Student: A glycine, bare of any side chain, sits in a strand between a valine and a leucine on our target, a DUF1330 domain-containing protein from Actinomycetota. The binder is a nanobody, numbered sequentially rather than by an antibody scheme.

The target sequence is: MTAYVISDVVGLDPELIAQYRTLARASIQRYDGQYLTNVGNTIDHVEGDWQPANIVLLSFPSMKRAREWYTSQEYAPALVVRRTALRRSLIFVAGADES

The starting nanobody is: QVQLVESGGGLVQAGGSLRLSCAASGRTSSINAMGWFRQAPGKEREFVAAIIWRGGTTYYADSVKGRFTISRDNAKNTVYLQMNSLKPEDTAVYYCAAADFYYRELNEPRLYAYWGQGTQVTVSS

Predicted structure:
């Protein structure tokens, strides 16, 4: 069952963001993740009080695989850089029960 | 790729007004904020004003608060800087800048990925 990782991101430091994105992308690929949308894509604010800044959406083959990625040695260096590169909200969402 | 083109600079007497414009073209959907900086001869480039694209929140340097207003035209991908009560100290080259990432603070040049060529504003006494 596919899992989705959704984050709402506010930038702090452009150079560290570039470093973070390089490290994060490599770790995501290693764990069979895919970017479904990323920072810079259009956000159409249709209704509601939520005002997202930058949206990143990933898919992983399963919730288990997404959790393995997040706690992995491959992602850990990106998490170190992330602390000073940006602030975010991050959630994992299970996909619908379809293929 | 975003291109920024400033206009509206010129010579004006102290106490006068000018309106600067900055038109954005290219991948304008990637713009999250736009701002104005200025640089006087022999000085470092300093922050003037910024506007966050979504929501329209504005920020101003203390030296221009109450005199300058940044605004945007939703239809034209254009930002404006209305400069009132101009002083000789406002004389500078004014640069438009755009950020392609949402940042908490917008007052440093390094946060902006795209820059215009600048327009001269001269305020005579």
């Amino acid at each position: 069952m596919t899992a989705y990782v959704i984050s709402d991101v506010v930038g702090l430091d452009p150079e560290l963001i570039a470093q973070y994105r390089t490290l994060a992308r490599a770790s995501i690929q290693r764990y069979d993740g895919q970017y479904l949308t990323n920072v810079g894509n259009t956000i159409d604010h249709v209704e509601g009080d939520w005002q997202p800044a930058n949206i990143v959406l990933l898919s992983f083959p399963s919730m288990k695989r997404a959790r393995e990625w997040y706690t992995s040695q491959e992602y850990a260096p990106a998490l170190v850089v992330r602390r000073t590169a940006l602030r975010r909200s991050l959630i994992f969402v299970a996909g619908a029960d379809e293929s | 790729q975003v291109q920024l083109v400033e206009s509206g600079g010129g010579l004006v007497q102290a106490g006068g007004s000018l309106r600067l414009s900055c038109a954005a073209s290219g991948r304008t959907s990637s713009i999250n904020a736009m701002g104005w900086f200025r640089q006087a001869p022999g000085k470092e480039r300093e922050f003037v004003a910024a506007i966050i694209w979504r929501g329209g929140t504005t920020y101003y340097a203390d030296s221009v608060k109450g005199r300058f207003t940044i605004s945007r035209d939703n239809a034209k991908n254009t930002v404006y800087l209305q400069m009132n009560s101009l002083k000789p100290e406002d004389t500078a080259v004014y640069y438009c800048a755009a950020a392609d990432f949402y940042y908490r603070e917008l007052n440093e040049p390094r946060l902006y990925a795209y820059w215009g060529q600048g327009t001269q504003v001269t305020v005579s006494s």

How should I read the results?

Tutor: Every structure and every change in binding is computed, not measured, and comes from how a structure prediction model rates each variant's interface. Each step is compared with the current lead, the best design up to that point.

Student: The first replacement is S29F, in CDR1. What does the binder's Ser29 touch?

Tutor: That is unknown, because the starting design has no reliable placement on the target. Predicted affinity is lower with Phe29, so the start remains the current lead. The variant's placement is also uncertain, leaving no contacts to explain the drop.

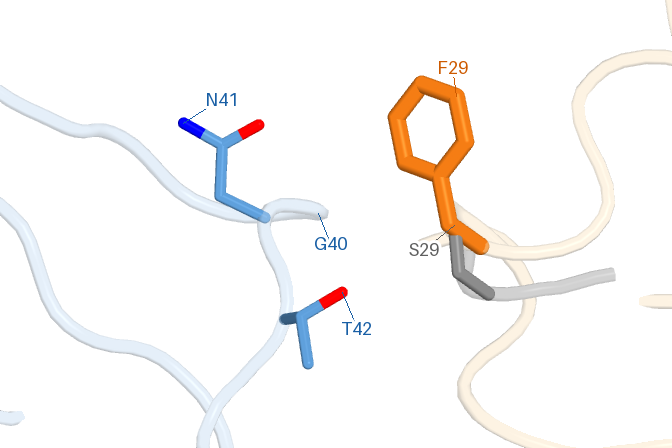
S29F, with the old side chain in gray, the new one in orange, and target Gly40, Asn41 and Thr42 in blue. Throughout, dashed lines are the polar contacts of just the one model drawn; the text goes by what most predictions agree on, which may be fewer bonds.

Student: What about F101L/R104K, in CDR3?

Tutor: Neither Phe101 nor Arg104 has dependable contacts to start from. This variant is expected to be a weaker binder and is dropped. It doesn't dock convincingly either, and the paired replacements can't be judged separately.

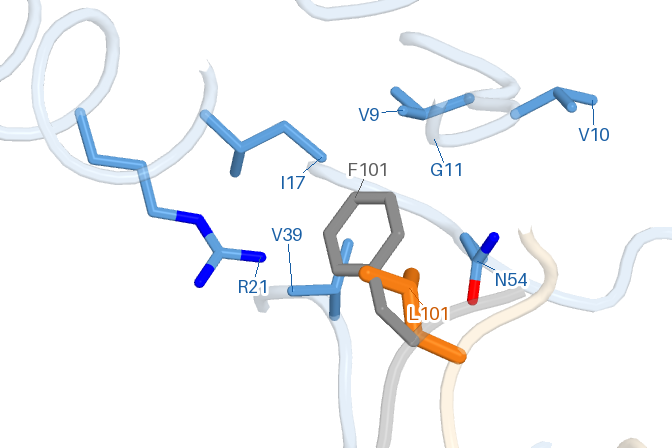
F101L, with target residues including Val9, Ile17, Val39 and Asn54.

Student: And S29D/R54G, spanning CDR1 and CDR2?

Tutor: The partners of the binder's Ser29 and Arg54 are likewise uncertain. The predicted effect is negative, so neither replacement stays. The pair adds an acid and removes a positive charge, but without a trustworthy arrangement I can't tie that to the target.

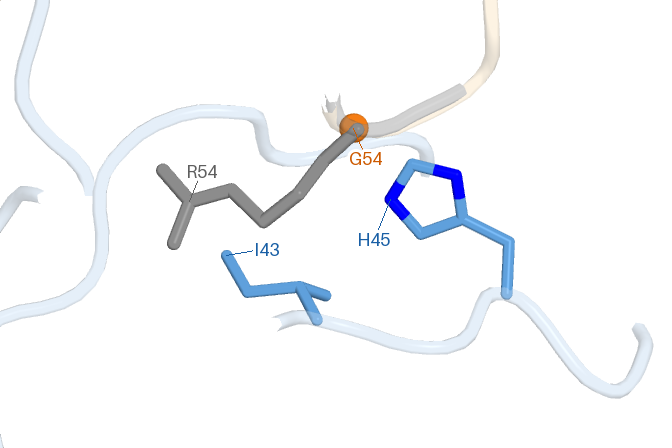
R54G, with the old binder overlaid on the new pose, near target Ile43 and His45.

Student: What does R104L do?

Tutor: It exchanges the long, charged Arg104, whose contacts are unresolved, for a compact hydrophobic residue. Predicted affinity is higher, and this becomes the current lead. The nanobody now has a defined placement: Leu104 rests against target Val10 and Leu12, and its backbone hydrogen-bonds to that of target Gly11. Leucine probably suits those greasy neighbors better than a charge does, helping the backbones pair.

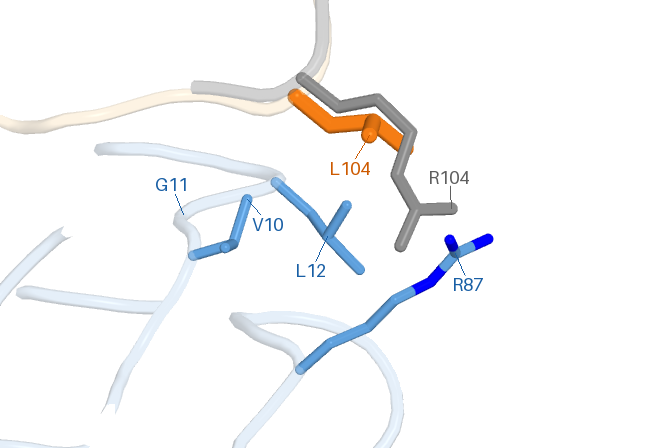
R104L, with target Val10, Gly11, Leu12 and Arg87.

Student: Next is S30F/N32T, in CDR1. How does it fare?

Tutor: Beforehand, Ser30 only grazes target Gly40, and Asn32 brushes target Ala53 and Asn54. The variant is expected to be a stronger binder, and both replacements carry forward. Phe30 lies against target Gly40, Thr32 makes no lasting contact, and the binder's Tyr102 gains packing against target Asn54. The ring may cover exposed backbone, or threonine may let Tyr102 settle, but this step can't apportion the credit.

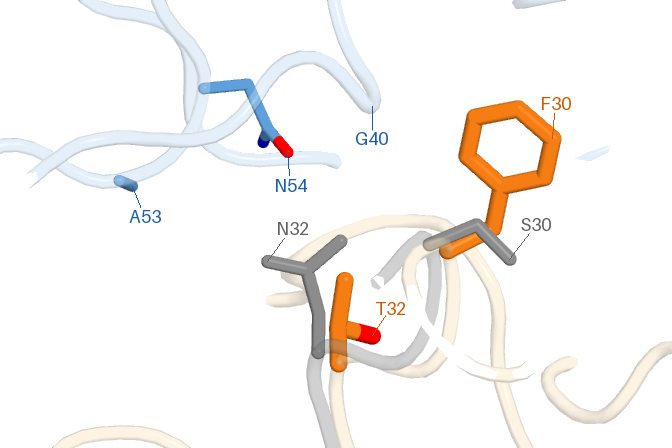
S30F/N32T, with target Gly40, Ala53 and Asn54.

Student: What happens with A99I/L111Q, in CDR3?

Tutor: Ala99 has no consistent contact with the target, while Leu111 sits against target Pro14. Predicted affinity is far lower, and the current lead stands. The variant no longer docks reliably. Extra bulk at 99 could distort the loop, or polarity at 111 could spoil the proline contact; the pair alone doesn't tell us which.

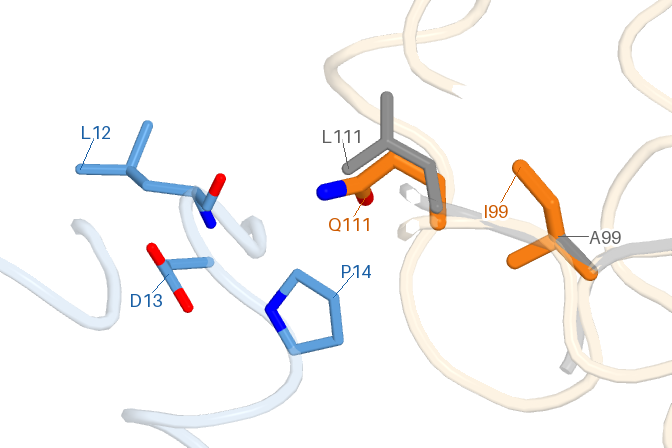
A99I/L111Q, overlaid on the earlier design's pose, with target Leu12, Asp13 and Pro14.

Student: And Y102L, in the same loop?

Tutor: Tyr102 uses its backbone to hydrogen-bond with target Asn54 and the backbone of target Gly11, and it packs against target Ala53 and Asn54. The predicted effect is strongly negative, so tyrosine stays. Leu102 keeps the hydrogen bonds and the Ala53 contact but loses the packing against Asn54. That suggests the broad, flat ring covers surface that leucine can't reach.

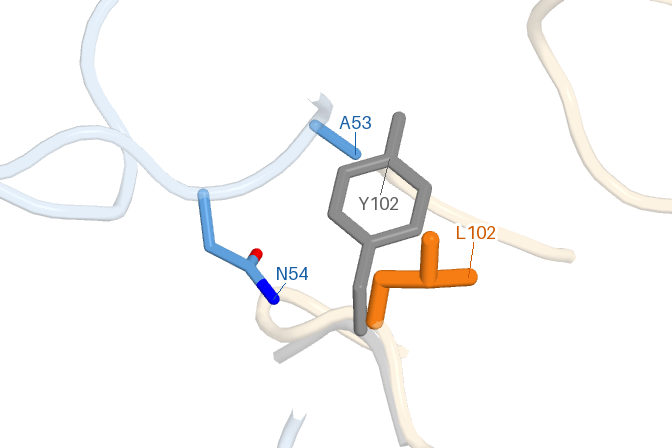
Y102L, with target Ala53 and Asn54.

Student: F30Y adds a hydroxyl to the CDR1 ring. What follows?

Tutor: Phe30 lies against target Gly40. With tyrosine, predicted affinity is essentially unchanged, and the current lead keeps phenylalanine. Tyr30 makes the same contact, so the hydroxyl seems neither to find a partner nor to get in the way.

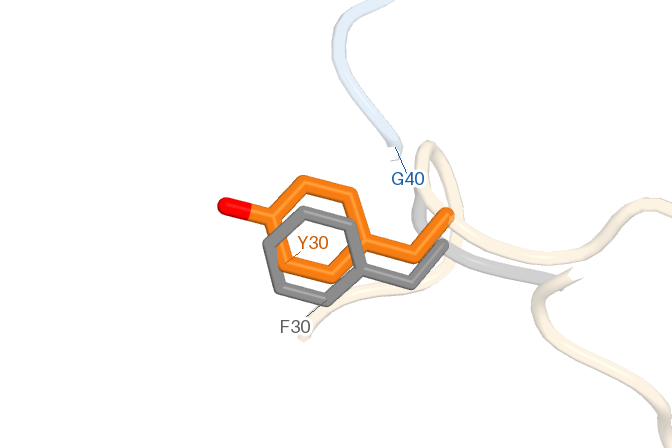
F30Y, beside target Gly40.

Student: What about L111Q by itself?

Tutor: Leu111 again starts against target Pro14, which lies in a helix. This variant is expected to be a much weaker binder and is set aside. It has no dependable placement, so L111Q alone is enough to produce the kind of loss seen with A99I/L111Q. A polar amide is probably a poor partner for proline's nonpolar ring. The effect of A99I alone remains unknown.

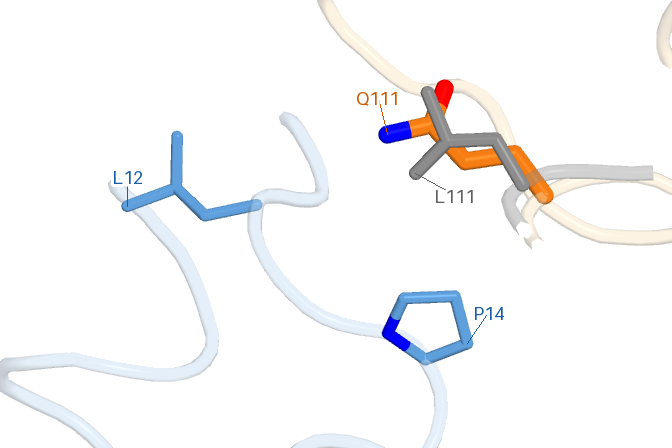
L111Q, with target Leu12 and Pro14.

Student: How does F30S/Y102L come out?

Tutor: It removes two rings: Phe30 from target Gly40, and Tyr102 from target Ala53 and Asn54. Predicted affinity is lower, and neither replacement is kept. Ser30 hardly reaches Gly40, and Leu102 again loses the Asn54 packing. The binder's Arg54 also moves its hydrogen bond from the backbone of target Pro52 to that of Ile43. The drop is milder than with Y102L alone, which argues against Phe30 being essential.

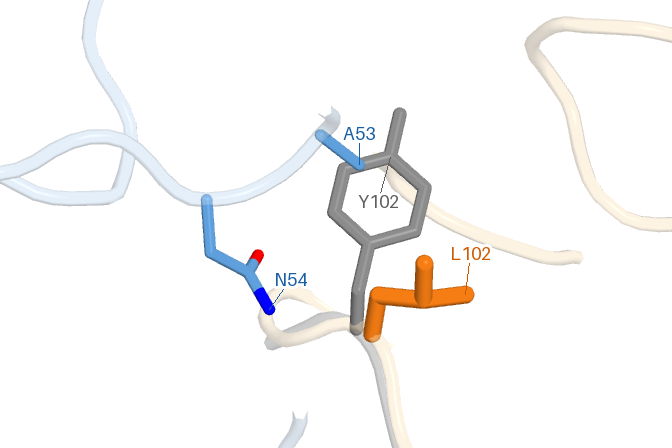
The Y102L replacement of this pair, with target Ala53 and Asn54.

Student: And F30L?

Tutor: This trades the ring lying on target Gly40 for a smaller, branched side chain. The predicted effect is about neutral, so Phe30 stays. Leu30 only skims Gly40, which implies that close packing there contributes little.

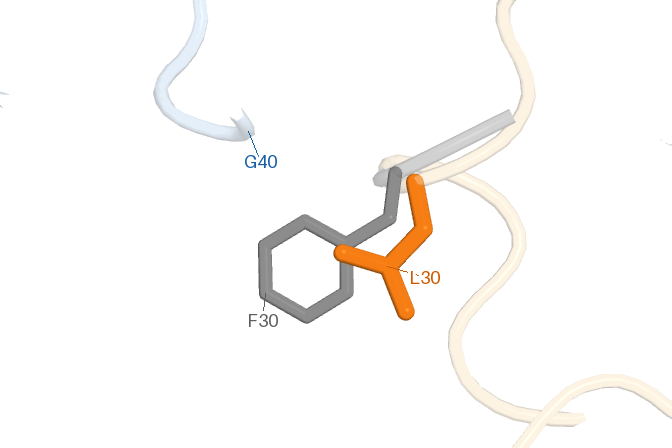
F30L, beside target Gly40.

Student: What does T32R/Y102L give?

Tutor: Thr32 has no stable target partner, while Tyr102 has its backbone bonds and its packing against target Ala53 and Asn54. Predicted affinity stays about level, and the current lead is unchanged.

Arg32 hydrogen-bonds to the backbones of target Asn41 and Ala53 and leans on target Ile43. The binder's Ser29 gains a hydrogen bond and packing with target Thr42, and its Arg54 bonds to the Ile43 backbone. Meanwhile, Leu102 lacks the Asn54 packing, and the binder's Phe101 leaves target Val9. Since Y102L alone is so costly, Arg32 appears to compensate, plausibly through these added bonds.

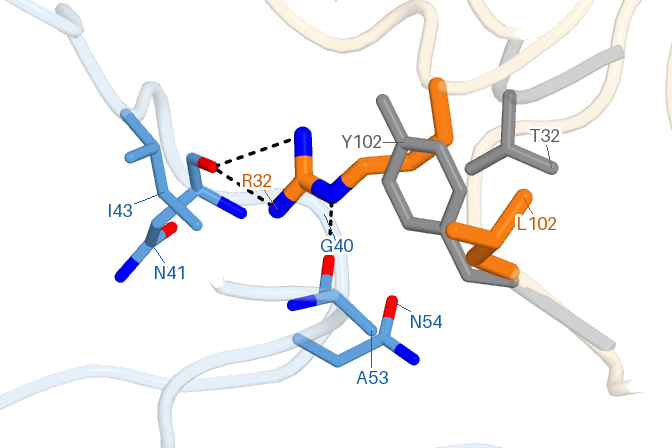
T32R/Y102L, with target Gly40, Asn41, Ile43, Ala53 and Asn54.

Student: What happens with L104W?

Tutor: Leu104 nestles against target Val10 and Leu12 and pairs its backbone with target Gly11. With tryptophan, predicted affinity is much lower, so leucine stays. Trp104 keeps all those contacts and also reaches target Arg87, so the contacts don't explain the loss. The large ring may strain the fit, but that is a guess.

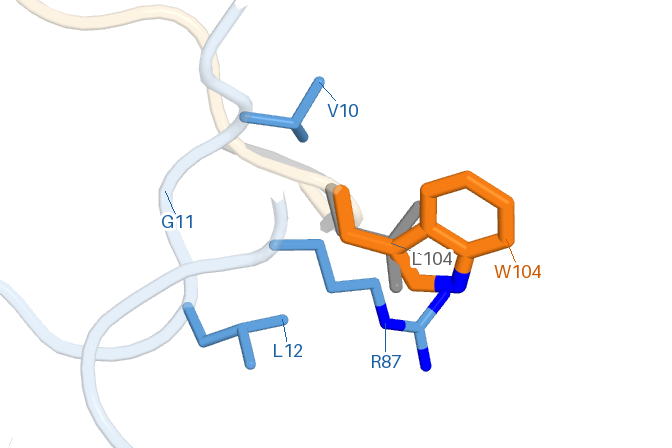
L104W, with target Val10, Gly11, Leu12 and Arg87.

Student: And L111W?

Tutor: This replaces the leucine resting on target Pro14. A far weaker binder is expected, and Leu111 is retained. As with glutamine, the nanobody loses its clear placement. Tryptophan is largely nonpolar, so the position seems to depend on size and shape as well as greasiness.

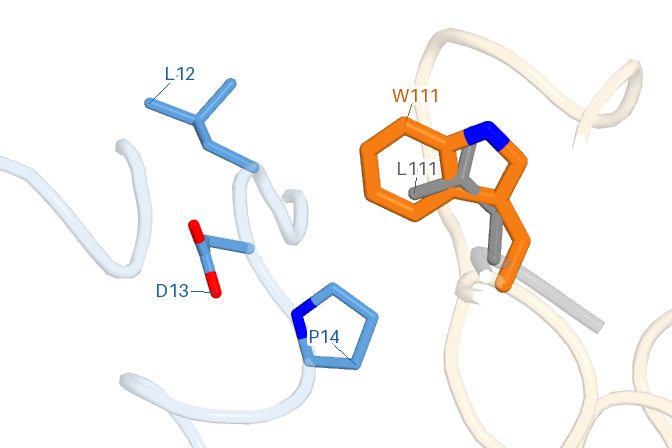
L111W, with target Leu12, Asp13 and Pro14.

Student: What about T32R/I52N, in CDR1 and CDR2?

Tutor: Neither Thr32 nor Ile52 of the binder holds a steady contact with the target. The predicted effect is positive, and the pair enters the current lead. Arg32 hydrogen-bonds to the backbones of target Gly40 and Asn41 and packs against Gly40, while Asn52 finds no lasting partner. The binder's Arg54 shifts its hydrogen bond from the backbone of target Pro52 to that of Gln51, and gains packing against target Ala53.

Arginine's long reach and hydrogen-bond donors suit exposed backbone carbonyls, making it a plausible contributor. Still, Asn52 could help indirectly, so the gain belongs to the pair.

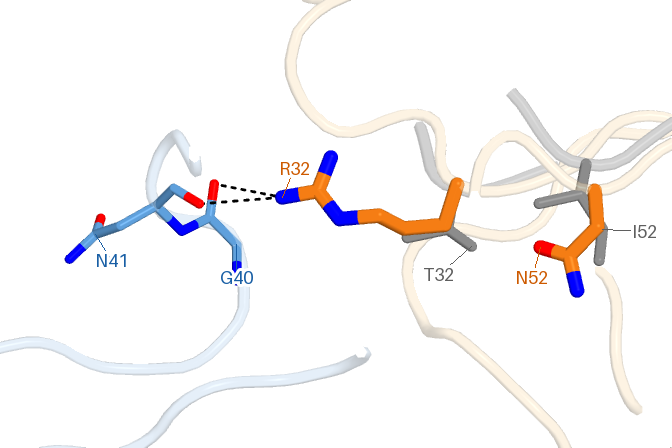
T32R/I52N, with target Gly40 and Asn41.

Student: How does Y102L behave on this background?

Tutor: Tyr102 still packs against target Ala53 and Asn54, with backbone bonds to target Gly11 and Asn54. Predicted affinity is lower with leucine, so tyrosine is kept. Those bonds survive, but the Asn54 packing goes, as does the contact between the binder's Phe101 and target Val9. The binder's Arg32 trades its bond to the backbone of target Gly40 for one to Ala53 and touches target Ile43, while its Ser29 bonds to target Thr42. With arginine already in the current lead, this rearrangement apparently can't make up for the missing ring.

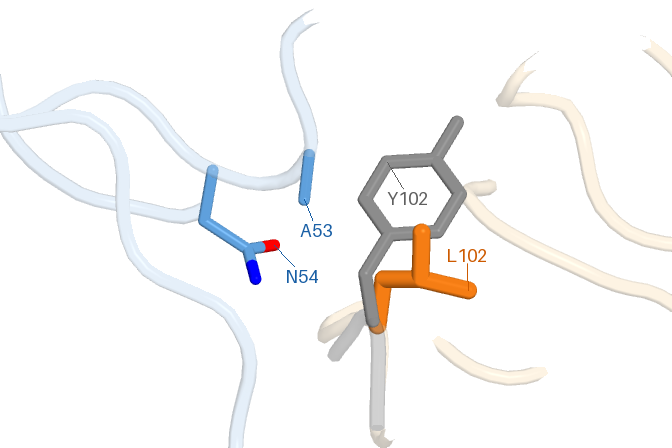
Y102L, shown with target Ala53 and Asn54.

Student: Which design is best overall?

Tutor: The one from the T32R/I52N step, which differs from the start by S30F/N32R/I52N/R104L. Its predicted affinity is far higher than the start's, although the modelled interface is only moderately confident.

Its sequence is: QVQLVESGGGLVQAGGSLRLSCAASGRTSFIRAMGWFRQAPGKEREFVAAINWRGGTTYYADSVKGRFTISRDNAKNTVYLQMNSLKPEDTAVYYCAAADFYYLELNEPRLYAYWGQGTQVTVSS

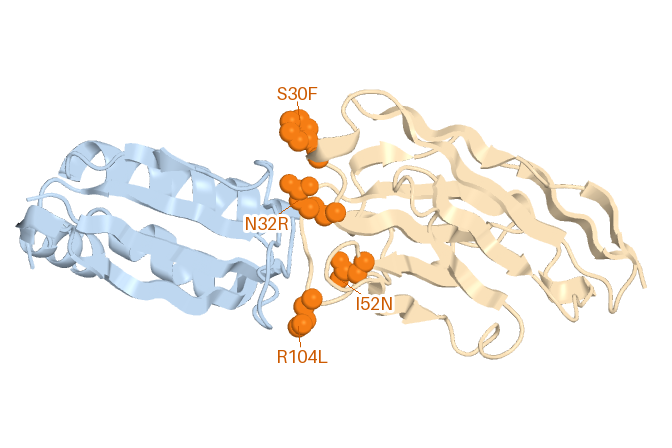
The whole final complex, with the target in pale blue, the binder in pale orange, and side chains that differ from the start as orange spheres.

Student: So what does this target want from a binder?

Tutor: The predictions favor a CDR3 that pairs its backbone with target Gly11, through binder positions 102 and 104, and surrounds that pairing with well-fitted side chains. They prefer tyrosine at 102, against target Ala53 and Asn54, leucine at 104, against target Val10 and Leu12, and leucine at 111, against target Pro14.

In the same loop, Phe101 covers target Val9, Gly11, Ile17, Val39 and Asn54, Tyr103 covers target Gly11, Leu12, Pro14 and Ile17, and Arg110 forms a salt bridge with target Asp13. No step isolates those three, so their preferences are less certain.

Beyond CDR3, the favored design uses arginines at 32 and 54 to reach the target's loop backbone at Gly40, Asn41 and Gln51. Binder position 30 is tolerant, taking phenylalanine, tyrosine or leucine about equally. The predictions argue against arginine at 104, glutamine at 111, leucine in place of the ring at 102, and tryptophan at either 104 or 111, where a medium-sized hydrophobic side chain fares best among those tried.